User: The target is a SUKH-3 domain-containing protein from Streptomyces, possibly just one domain of it: MLVPPPGPFDAAVRFITTYGLLNLTHPSDPESKLITNPTGGYEGDFGEIADLSRELGKRLFRIGYDLPDAGIFVVAEDGEFYCIHHAGVHYLGSDEFEFFGNWVKGDMQSV

The starting binder is an antibody Fv: VH: EVKLEESGGGLVQPGRSMKLSCVASGFTSSEYIANWVRQSPEKGLEWIAQIFNSDFNYETYYSDSVKGRFTISRDDSKSSVYLQMKNLRSEDMGIYYCTWPRRAGINWGQGTSVTVSS VL: DVVMTQTPLSLPVSLGDQASISCRSSQSLIGIYGTTELHWYLQKPGQSPKLLIHRASHRASGVPDRFSGSGSGTDFTLKISRVEAEDLGVYFCSQTTKYPHTFGGGTKLELK

Backbone model:
Amino acid sequence: MLVPPPGPFDAAVRFITTYGLLNLTHPSDPESKLITNPTGGYEGDFGEIADLSRELGKRLFRIGYDLPDAGIFVVAEDGEFYCIHHAGVHYLGSDEFEFFGNWVKGDMQSV
Amino acid sequence: EVKLEESGGGLVQPGRSMKLSCVASGFTSSEYIANWVRQSPEKGLEWIAQIFNSDFNYETYYSDSVKGRFTISRDDSKSSVYLQMKNLRSEDMGIYYCTWPRRAGINWGQGTSVTVSS
Amino acid sequence: DVVMTQTPLSLPVSLGDQASISCRSSQSLIGIYGTTELHWYLQKPGQSPKLLIHRASHRASGVPDRFSGSGSGTDFTLKISRVEAEDLGVYFCSQTTKYPHTFGGGTKLELK
Repeated sequence: MLVPPPGPFDAAVRFITTYGLLNLTHPSDPESKLITNPTGGYEGDFGEIADLSRELGKRLFRIGYDLPDAGIFVVAEDGEFYCIHHAGVHYLGSDEFEFFGNWVKGDMQSV
Repeated sequence: EVKLEESGGGLVQPGRSMKLSCVASGFTSSEYIANWVRQSPEKGLEWIAQIFNSDFNYETYYSDSVKGRFTISRDDSKSSVYLQMKNLRSEDMGIYYCTWPRRAGINWGQGTSVTVSS
Repeated sequence: DVVMTQTPLSLPVSLGDQASISCRSSQSLIGIYGTTELHWYLQKPGQSPKLLIHRASHRASGVPDRFSGSGSGTDFTLKISRVEAEDLGVYFCSQTTKYPHTFGGGTKLELK
């Protein structure tokens, strides 16, 4: 199993070119924000992303985070979305519609 | 071994400024969110400010009692967190601790005492 | 702000007793990731607070298993199965789910 260097694959490129650099306020919690920023955290969280990549057998790319809960969001090469959080890893859907929707609803499956 | 050392406190007159420092060692502090919390006999434990790490673009949050007067910052190359306090008031007196709530097993340091007296 | 209410304010015990301390929040502490950011601390005289339990039920490193935390939503309990002299002091709960983060007023565990 290879742990690839951080570089965009097609699913990551499509997400970032469409939704990059947004700051989205949660509709029910004005303190909660989802930020689509791939440039932060590469230096500091490579190990956690690499560990998850090995466990899943898929390449992962960081696409953003939320605040204040501090989840780090990644997309896999197959288009699936995950969150790395201090309390565990969560699955957030198989496309961007499910990703955003599940974040809003709080419907996250522990991995 | 994990160690936290707060410093920079002391006696200060109302309206003046003071900068607190916290040096962390024994863990990779740059991976974690940092806070300042103060303790006084009259108000007990109070959360003051929070700074996220680089993963979250160093975002900061403040309690209303200090917003506009206090600034939290960090220098990850020195494993340090700071609290710049301006326009100090008697209500700001207490023992100030830096805390790392998402790193389980980190005990608080001894804190640094701030006395505001005219 | 989320108000954290602890009961009792003072809990007199004999060594070896079981002790139970309650913390109630004015709002649910369940975050969007399903985690509860409710934490318990012990402050012994002349010392800084020390973390006992994080996220309602997870013991911090080095904390004896006679300490346990439970609860969800708004009602939380810290239990000590057999109180030892080193457990005496003031216990605080705190929440970090909502800004501002807030602390309970404390429960003093003391000898009868």

Where do they meet?

Expert: The site centres on the target's strands and loop from Y65 to F73, with C83, H85, H86, A87, H90, W103 and M108 on one side and G41, D45 and R62 on the other. Target residues have no prefix, while H: and L: mark the binder's heavy and light chains, each numbered sequentially. All structures and binding effects here are computed, not measured.

User: H:F52 rests against L67, P68 and A70, and L:R55 against A87. Does the H:F52->T/L:R55->V mutant show enhanced predicted affinity over the starting design?

Expert: No, greatly diminished, so the start remains our baseline, the best design so far. The mutant cannot be placed reliably on the target. Losing the aromatic ring may matter, but either mutation could be responsible.

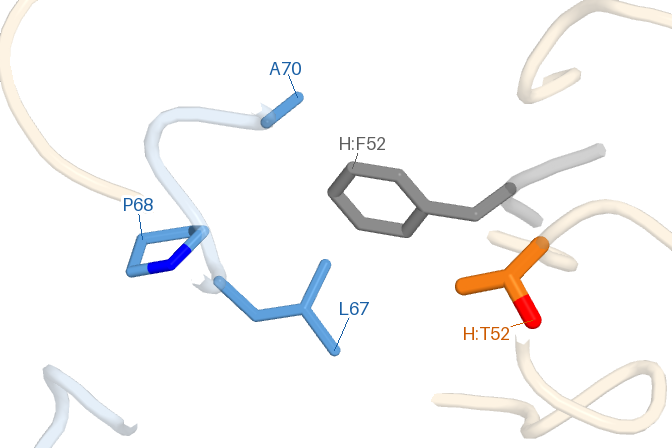
H:F52->T overlaid on the earlier pose near L67, P68 and A70, with the old side chain gray, the new one orange and target residues blue. Throughout, dashed lines are the polar contacts of just the one model drawn; the description keeps to bonds found in a majority of the models.

User: H:F56 contacts Y65, L67, A70 and I72. L:Y33 lies among D66, D69, G71, C83, H85, H90 and M108, hydrogen-bonding to D66 and, through its backbone, to H90. Does H:F56->V/L:Y33->R strengthen or weaken the modelled complex?

Expert: It does neither, and the baseline stays. The binder adopts a different pose, with H:V56 against N23, K33 and I35, while L:R33 forms salt bridges with D66 and D69 and touches W103 and M108. These contacts may offset those lost.

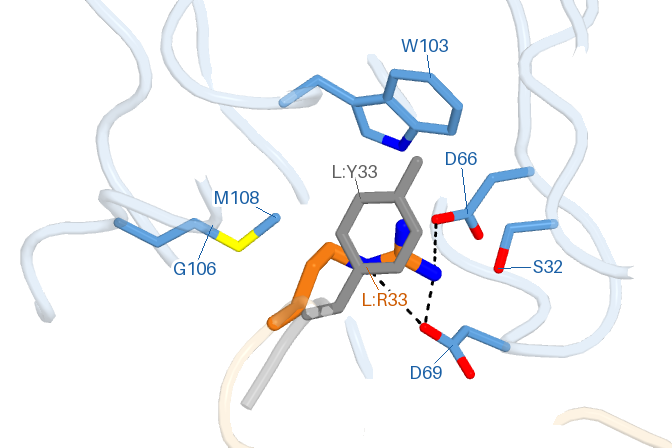
L:Y33->R near D66, D69, W103 and M108, with the old binder overlaid on the new pose.

User: L:T35 touches A87, and L:Y99 touches P68. Does L:T35->D/L:Y99->H give better predicted affinity than the baseline has?

Expert: Yes, better, and both mutations are carried forward. The new residues keep the same partners, while L:I32 loses contact with W103. The contacts do not explain the gain, and neither mutation can be credited alone.

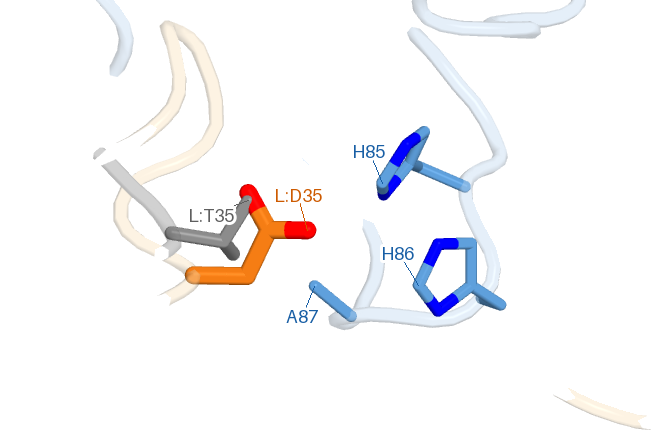
L:T35->D beside H85, H86 and A87.

User: H:S54 shares a backbone-to-backbone hydrogen bond with G41, and L:Y33 sits in its pocket between D66 and H90. True or false: H:S54->D/L:Y33->T strengthens predicted binding.

Expert: False; computed binding gets much weaker, so both are dropped. No dependable pose emerges. Threonine probably underfills the pocket, and aspartate may be unwelcome near the acidic D45, but their effects cannot be separated.

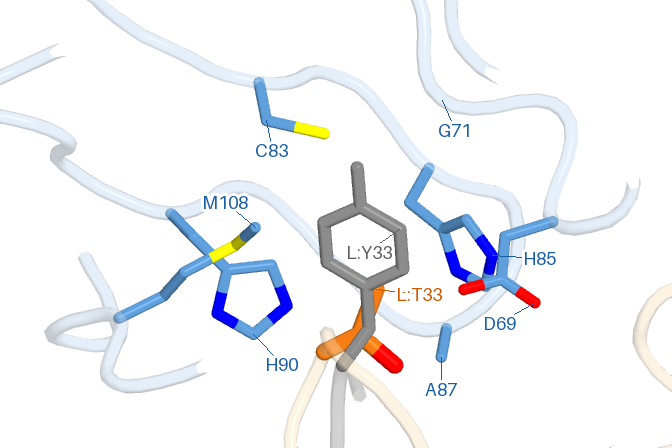
L:Y33->T among D69, G71, C83, H85, H90 and M108.

User: H:N57 only grazes Y65. Does the H:N57->I mutant show enhanced predicted affinity over the baseline?

Expert: No, comparable, so asparagine stays. Isoleucine settles against G40 and Y65, but extra nonpolar contact here seems to count for little.

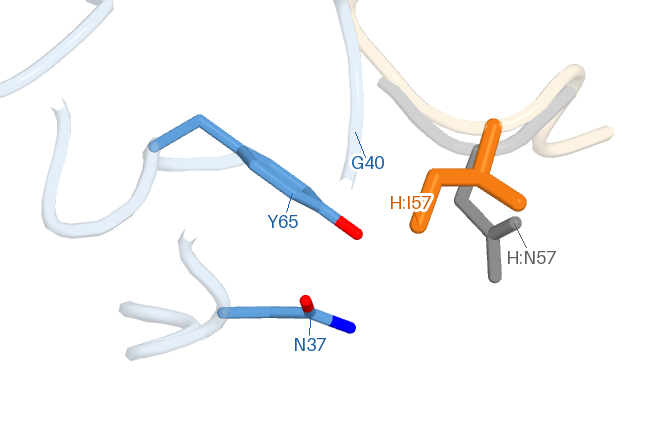
H:N57->I near N37, G40 and Y65.

User: L:I32 leans on D69. Does L:I32->R strengthen or weaken the modelled complex?

Expert: It strengthens it, and this mutant becomes the baseline. Arginine forms a salt bridge with D69, hydrogen-bonds to S32 and the W103 backbone, and lies along W103 and M108. A long, positive side chain probably suits this spot because it pairs with the acid while its stem covers nonpolar surface.

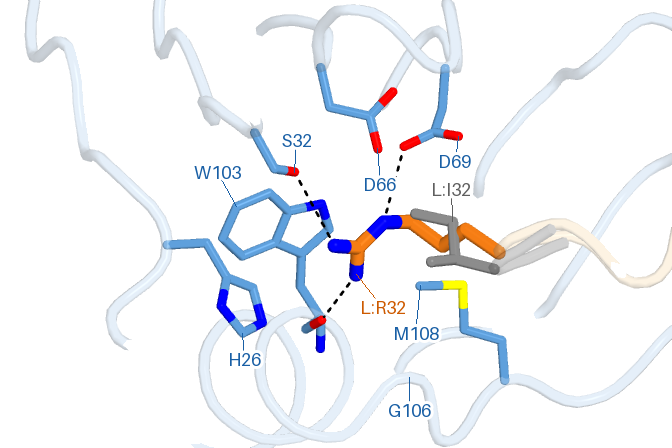
L:I32->R among S32, D66, D69, W103 and M108.

User: H:F52 still covers L67, P68 and A70. Does H:F52->W give better predicted affinity than the baseline has?

Expert: No, far poorer, so phenylalanine stays. Tryptophan touches the same residues, but H:R102 loses its hydrogen bond to the D69 backbone, and the L:Y33 backbone loses its bond to H90. The larger ring may push the binder out of register elsewhere.

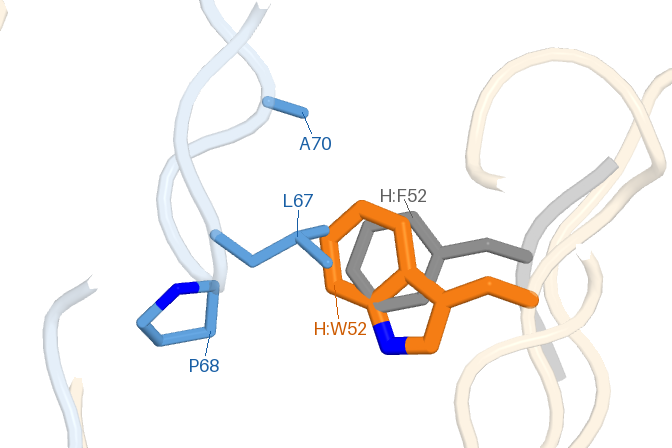
H:F52->W against L67, P68 and A70.

User: H:I33 scarcely reaches A70. H:D55 sits close to the similarly charged D45, and its backbone hydrogen-bonds to R62. True or false: H:I33->F/H:D55->S strengthens predicted binding.

Expert: True, computed binding improves, and both join the baseline. H:F33 makes fuller contact with A70, while H:S55 keeps the backbone bond to R62 without the negative charge. Better packing, relief of repulsion or both could account for the gain.

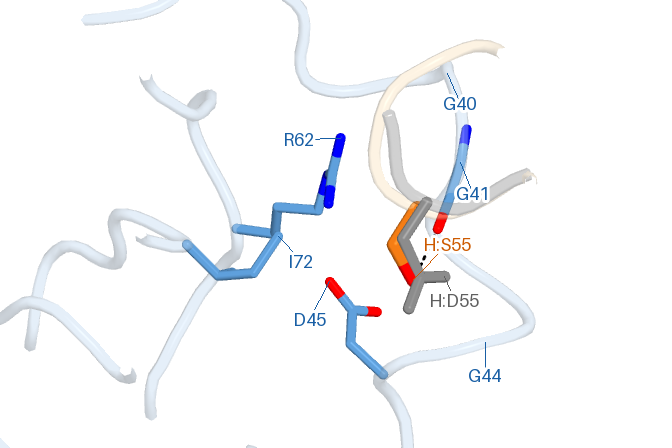
H:D55->S near G41, D45 and R62.

User: H:S55 now holds that backbone bond to R62. Does the H:S55->A mutant show enhanced predicted affinity over the baseline?

Expert: No, comparable, and serine is retained. Alanine preserves the bond and also touches Y42. This suggests that the serine hydroxyl is dispensable and that a small, uncharged residue is enough.

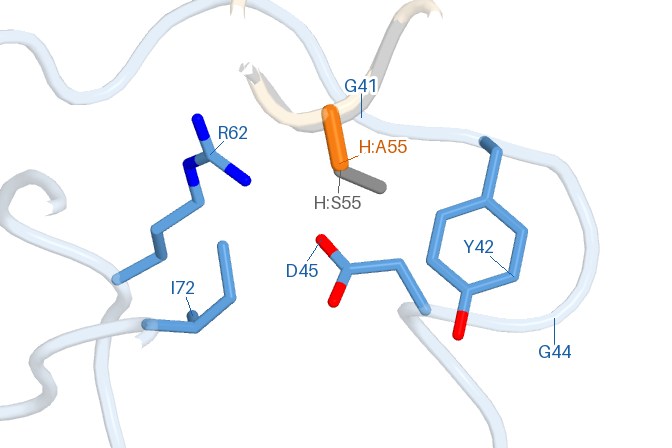
H:S55->A near Y42, D45 and R62.

User: H:F56 lies against Y65, L67, A70, G71 and I72, and L:Y33 fills its pocket, bonded to D66 and H90. Does H:F56->H/L:Y33->L strengthen or weaken the modelled complex?

Expert: It weakens it severely, so neither is kept. H:H56 retains most of the packing and adds hydrogen bonds to the A70 and G71 backbones. L:L33 touches D69, F73, C83, H85 and M108 and keeps the backbone bond to H90, but has none to D66. H:R102 also lets go of D69 and H86. Disruption of this polar network may be the cost, though a polar histidine in a nonpolar patch could contribute.

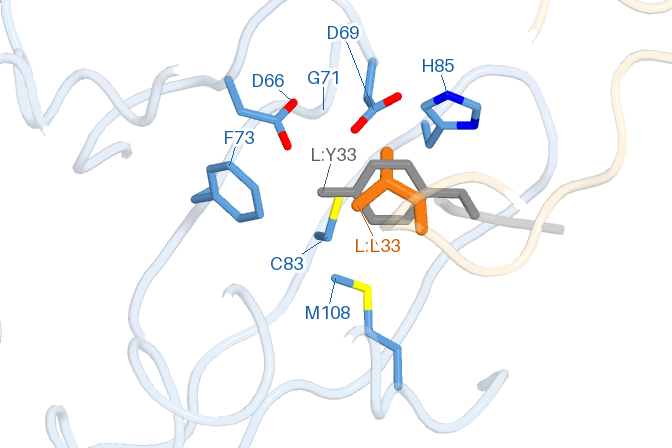
L:Y33->L among D66, D69, F73, C83, H85 and M108.

User: H:R102 hydrogen-bonds to the D69 backbone and to H86, which it also lies against. Does H:R102->F give better predicted affinity than the baseline has?

Expert: No, poorer, so arginine stays. Phenylalanine finds no lasting contact with the target, and H:F52 loses touch with A70. The position likely depends on arginine's reach and hydrogen-bond donors.

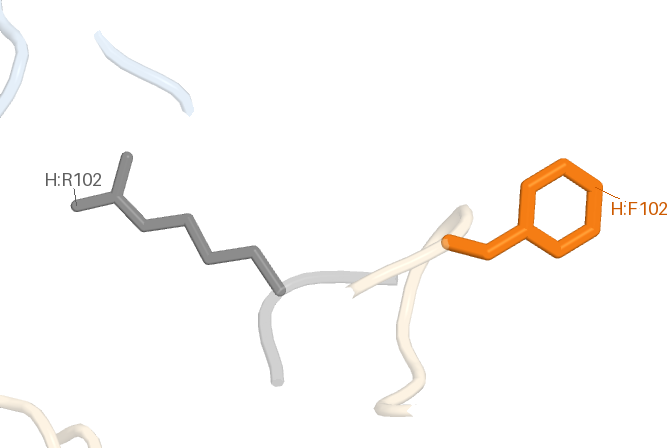
H:R102->F with the old binder overlaid on the new pose and no target residue near enough to draw.

User: H:E59 rests on L67. True or false: H:E59->D strengthens predicted binding.

Expert: False; computed binding is essentially unchanged, and the baseline stands. Aspartate still touches L67 and gains a salt bridge with K33, while H:Y61 now meets P68. The salt bridge may merely repay the cost of stripping water from its charges.

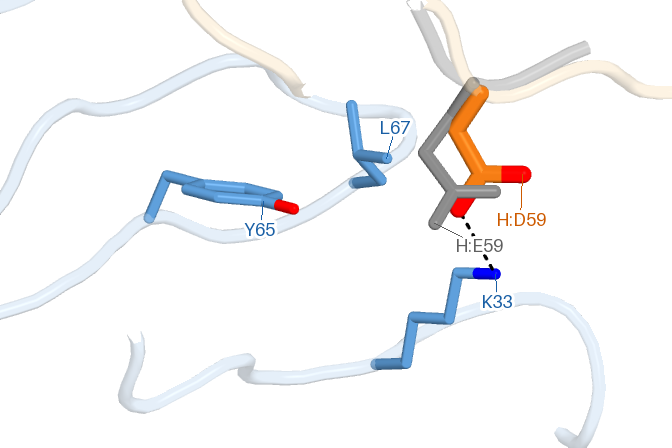
H:E59->D near K33, Y65 and L67.

User: The ring of H:F52 spans L67, P68 and A70. Does the H:F52->I mutant show enhanced predicted affinity over the baseline?

Expert: No, diminished, so it is set aside. Isoleucine makes no consistent contact with the target. Being hydrophobic appears insufficient here: isoleucine seems too short, whereas tryptophan seems too bulky.

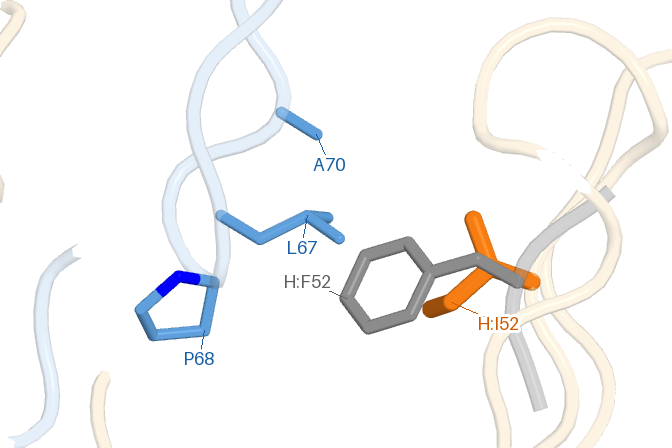
H:F52->I beside L67, P68 and A70.

User: L:Y33 has its ring in the pocket and its hydroxyl bonded to D66. Does L:Y33->F strengthen or weaken the modelled complex?

Expert: It weakens it, and tyrosine stays. Phenylalanine keeps the packing and the backbone bond to H90, but the bond to D66 disappears, and H:R102 loses D69 and H86. Since only the hydroxyl is removed, that group probably helps organise the surrounding polar contacts in this pose.

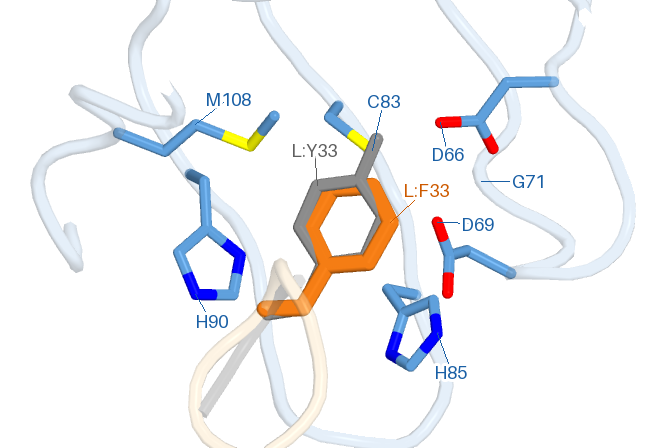
L:Y33->F among D66, D69, G71, C83, H85, H90 and M108.

User: Which design comes out best overall?

Expert: The one carrying H:I33->F/H:D55->S/L:I32->R/L:T35->D/L:Y99->H: VH: EVKLEESGGGLVQPGRSMKLSCVASGFTSSEYFANWVRQSPEKGLEWIAQIFNSSFNYETYYSDSVKGRFTISRDDSKSSVYLQMKNLRSEDMGIYYCTWPRRAGINWGQGTSVTVSS VL: DVVMTQTPLSLPVSLGDQASISCRSSQSLIGRYGDTELHWYLQKPGQSPKLLIHRASHRASGVPDRFSGSGSGTDFTLKISRVEAEDLGVYFCSQTTKHPHTFGGGTKLELK

It is predicted to bind far better than the start, with a confidently modelled interface. In this complex, L:R32 also forms a salt bridge with D66, and L:D35 joins L:E37 in hydrogen-bonding to H86.

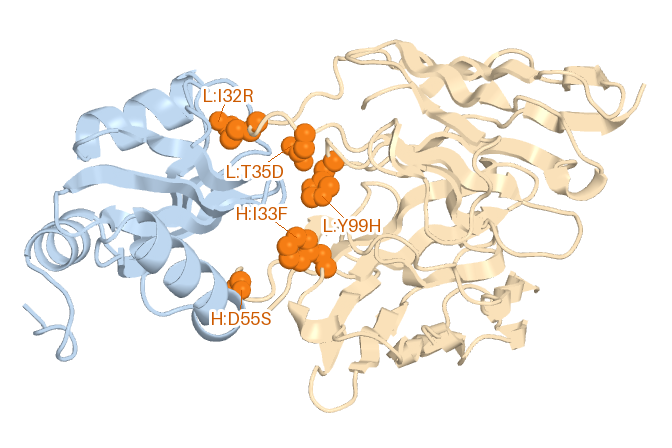
The whole final complex, with the target pale blue, the binder pale orange and side chains that differ from the start as orange spheres.

User: What does this target want from a binder?

Expert: The predictions favor well-fitted aromatic rings beside a network of polar contacts. Phenylalanine at H:52 covers L67, P68 and A70, and tyrosine at L:33 fills the pocket while bonding to D66. Arginine at L:32 complements D66 and D69, and arginine at H:102 links the D69 backbone to H86.

They also favor phenylalanine at H:33 and H:56, a small neutral residue at H:55, aspartate at L:35 and histidine at L:99, although that evidence comes from paired mutations. H:57 and H:59 tolerate the substitutions tried without benefiting from the added contacts.

The predictions argue against resizing H:F52, removing the L:Y33 hydroxyl in this pose, replacing H:R102 with a nonpolar ring and, more tentatively, placing negative charge near D45.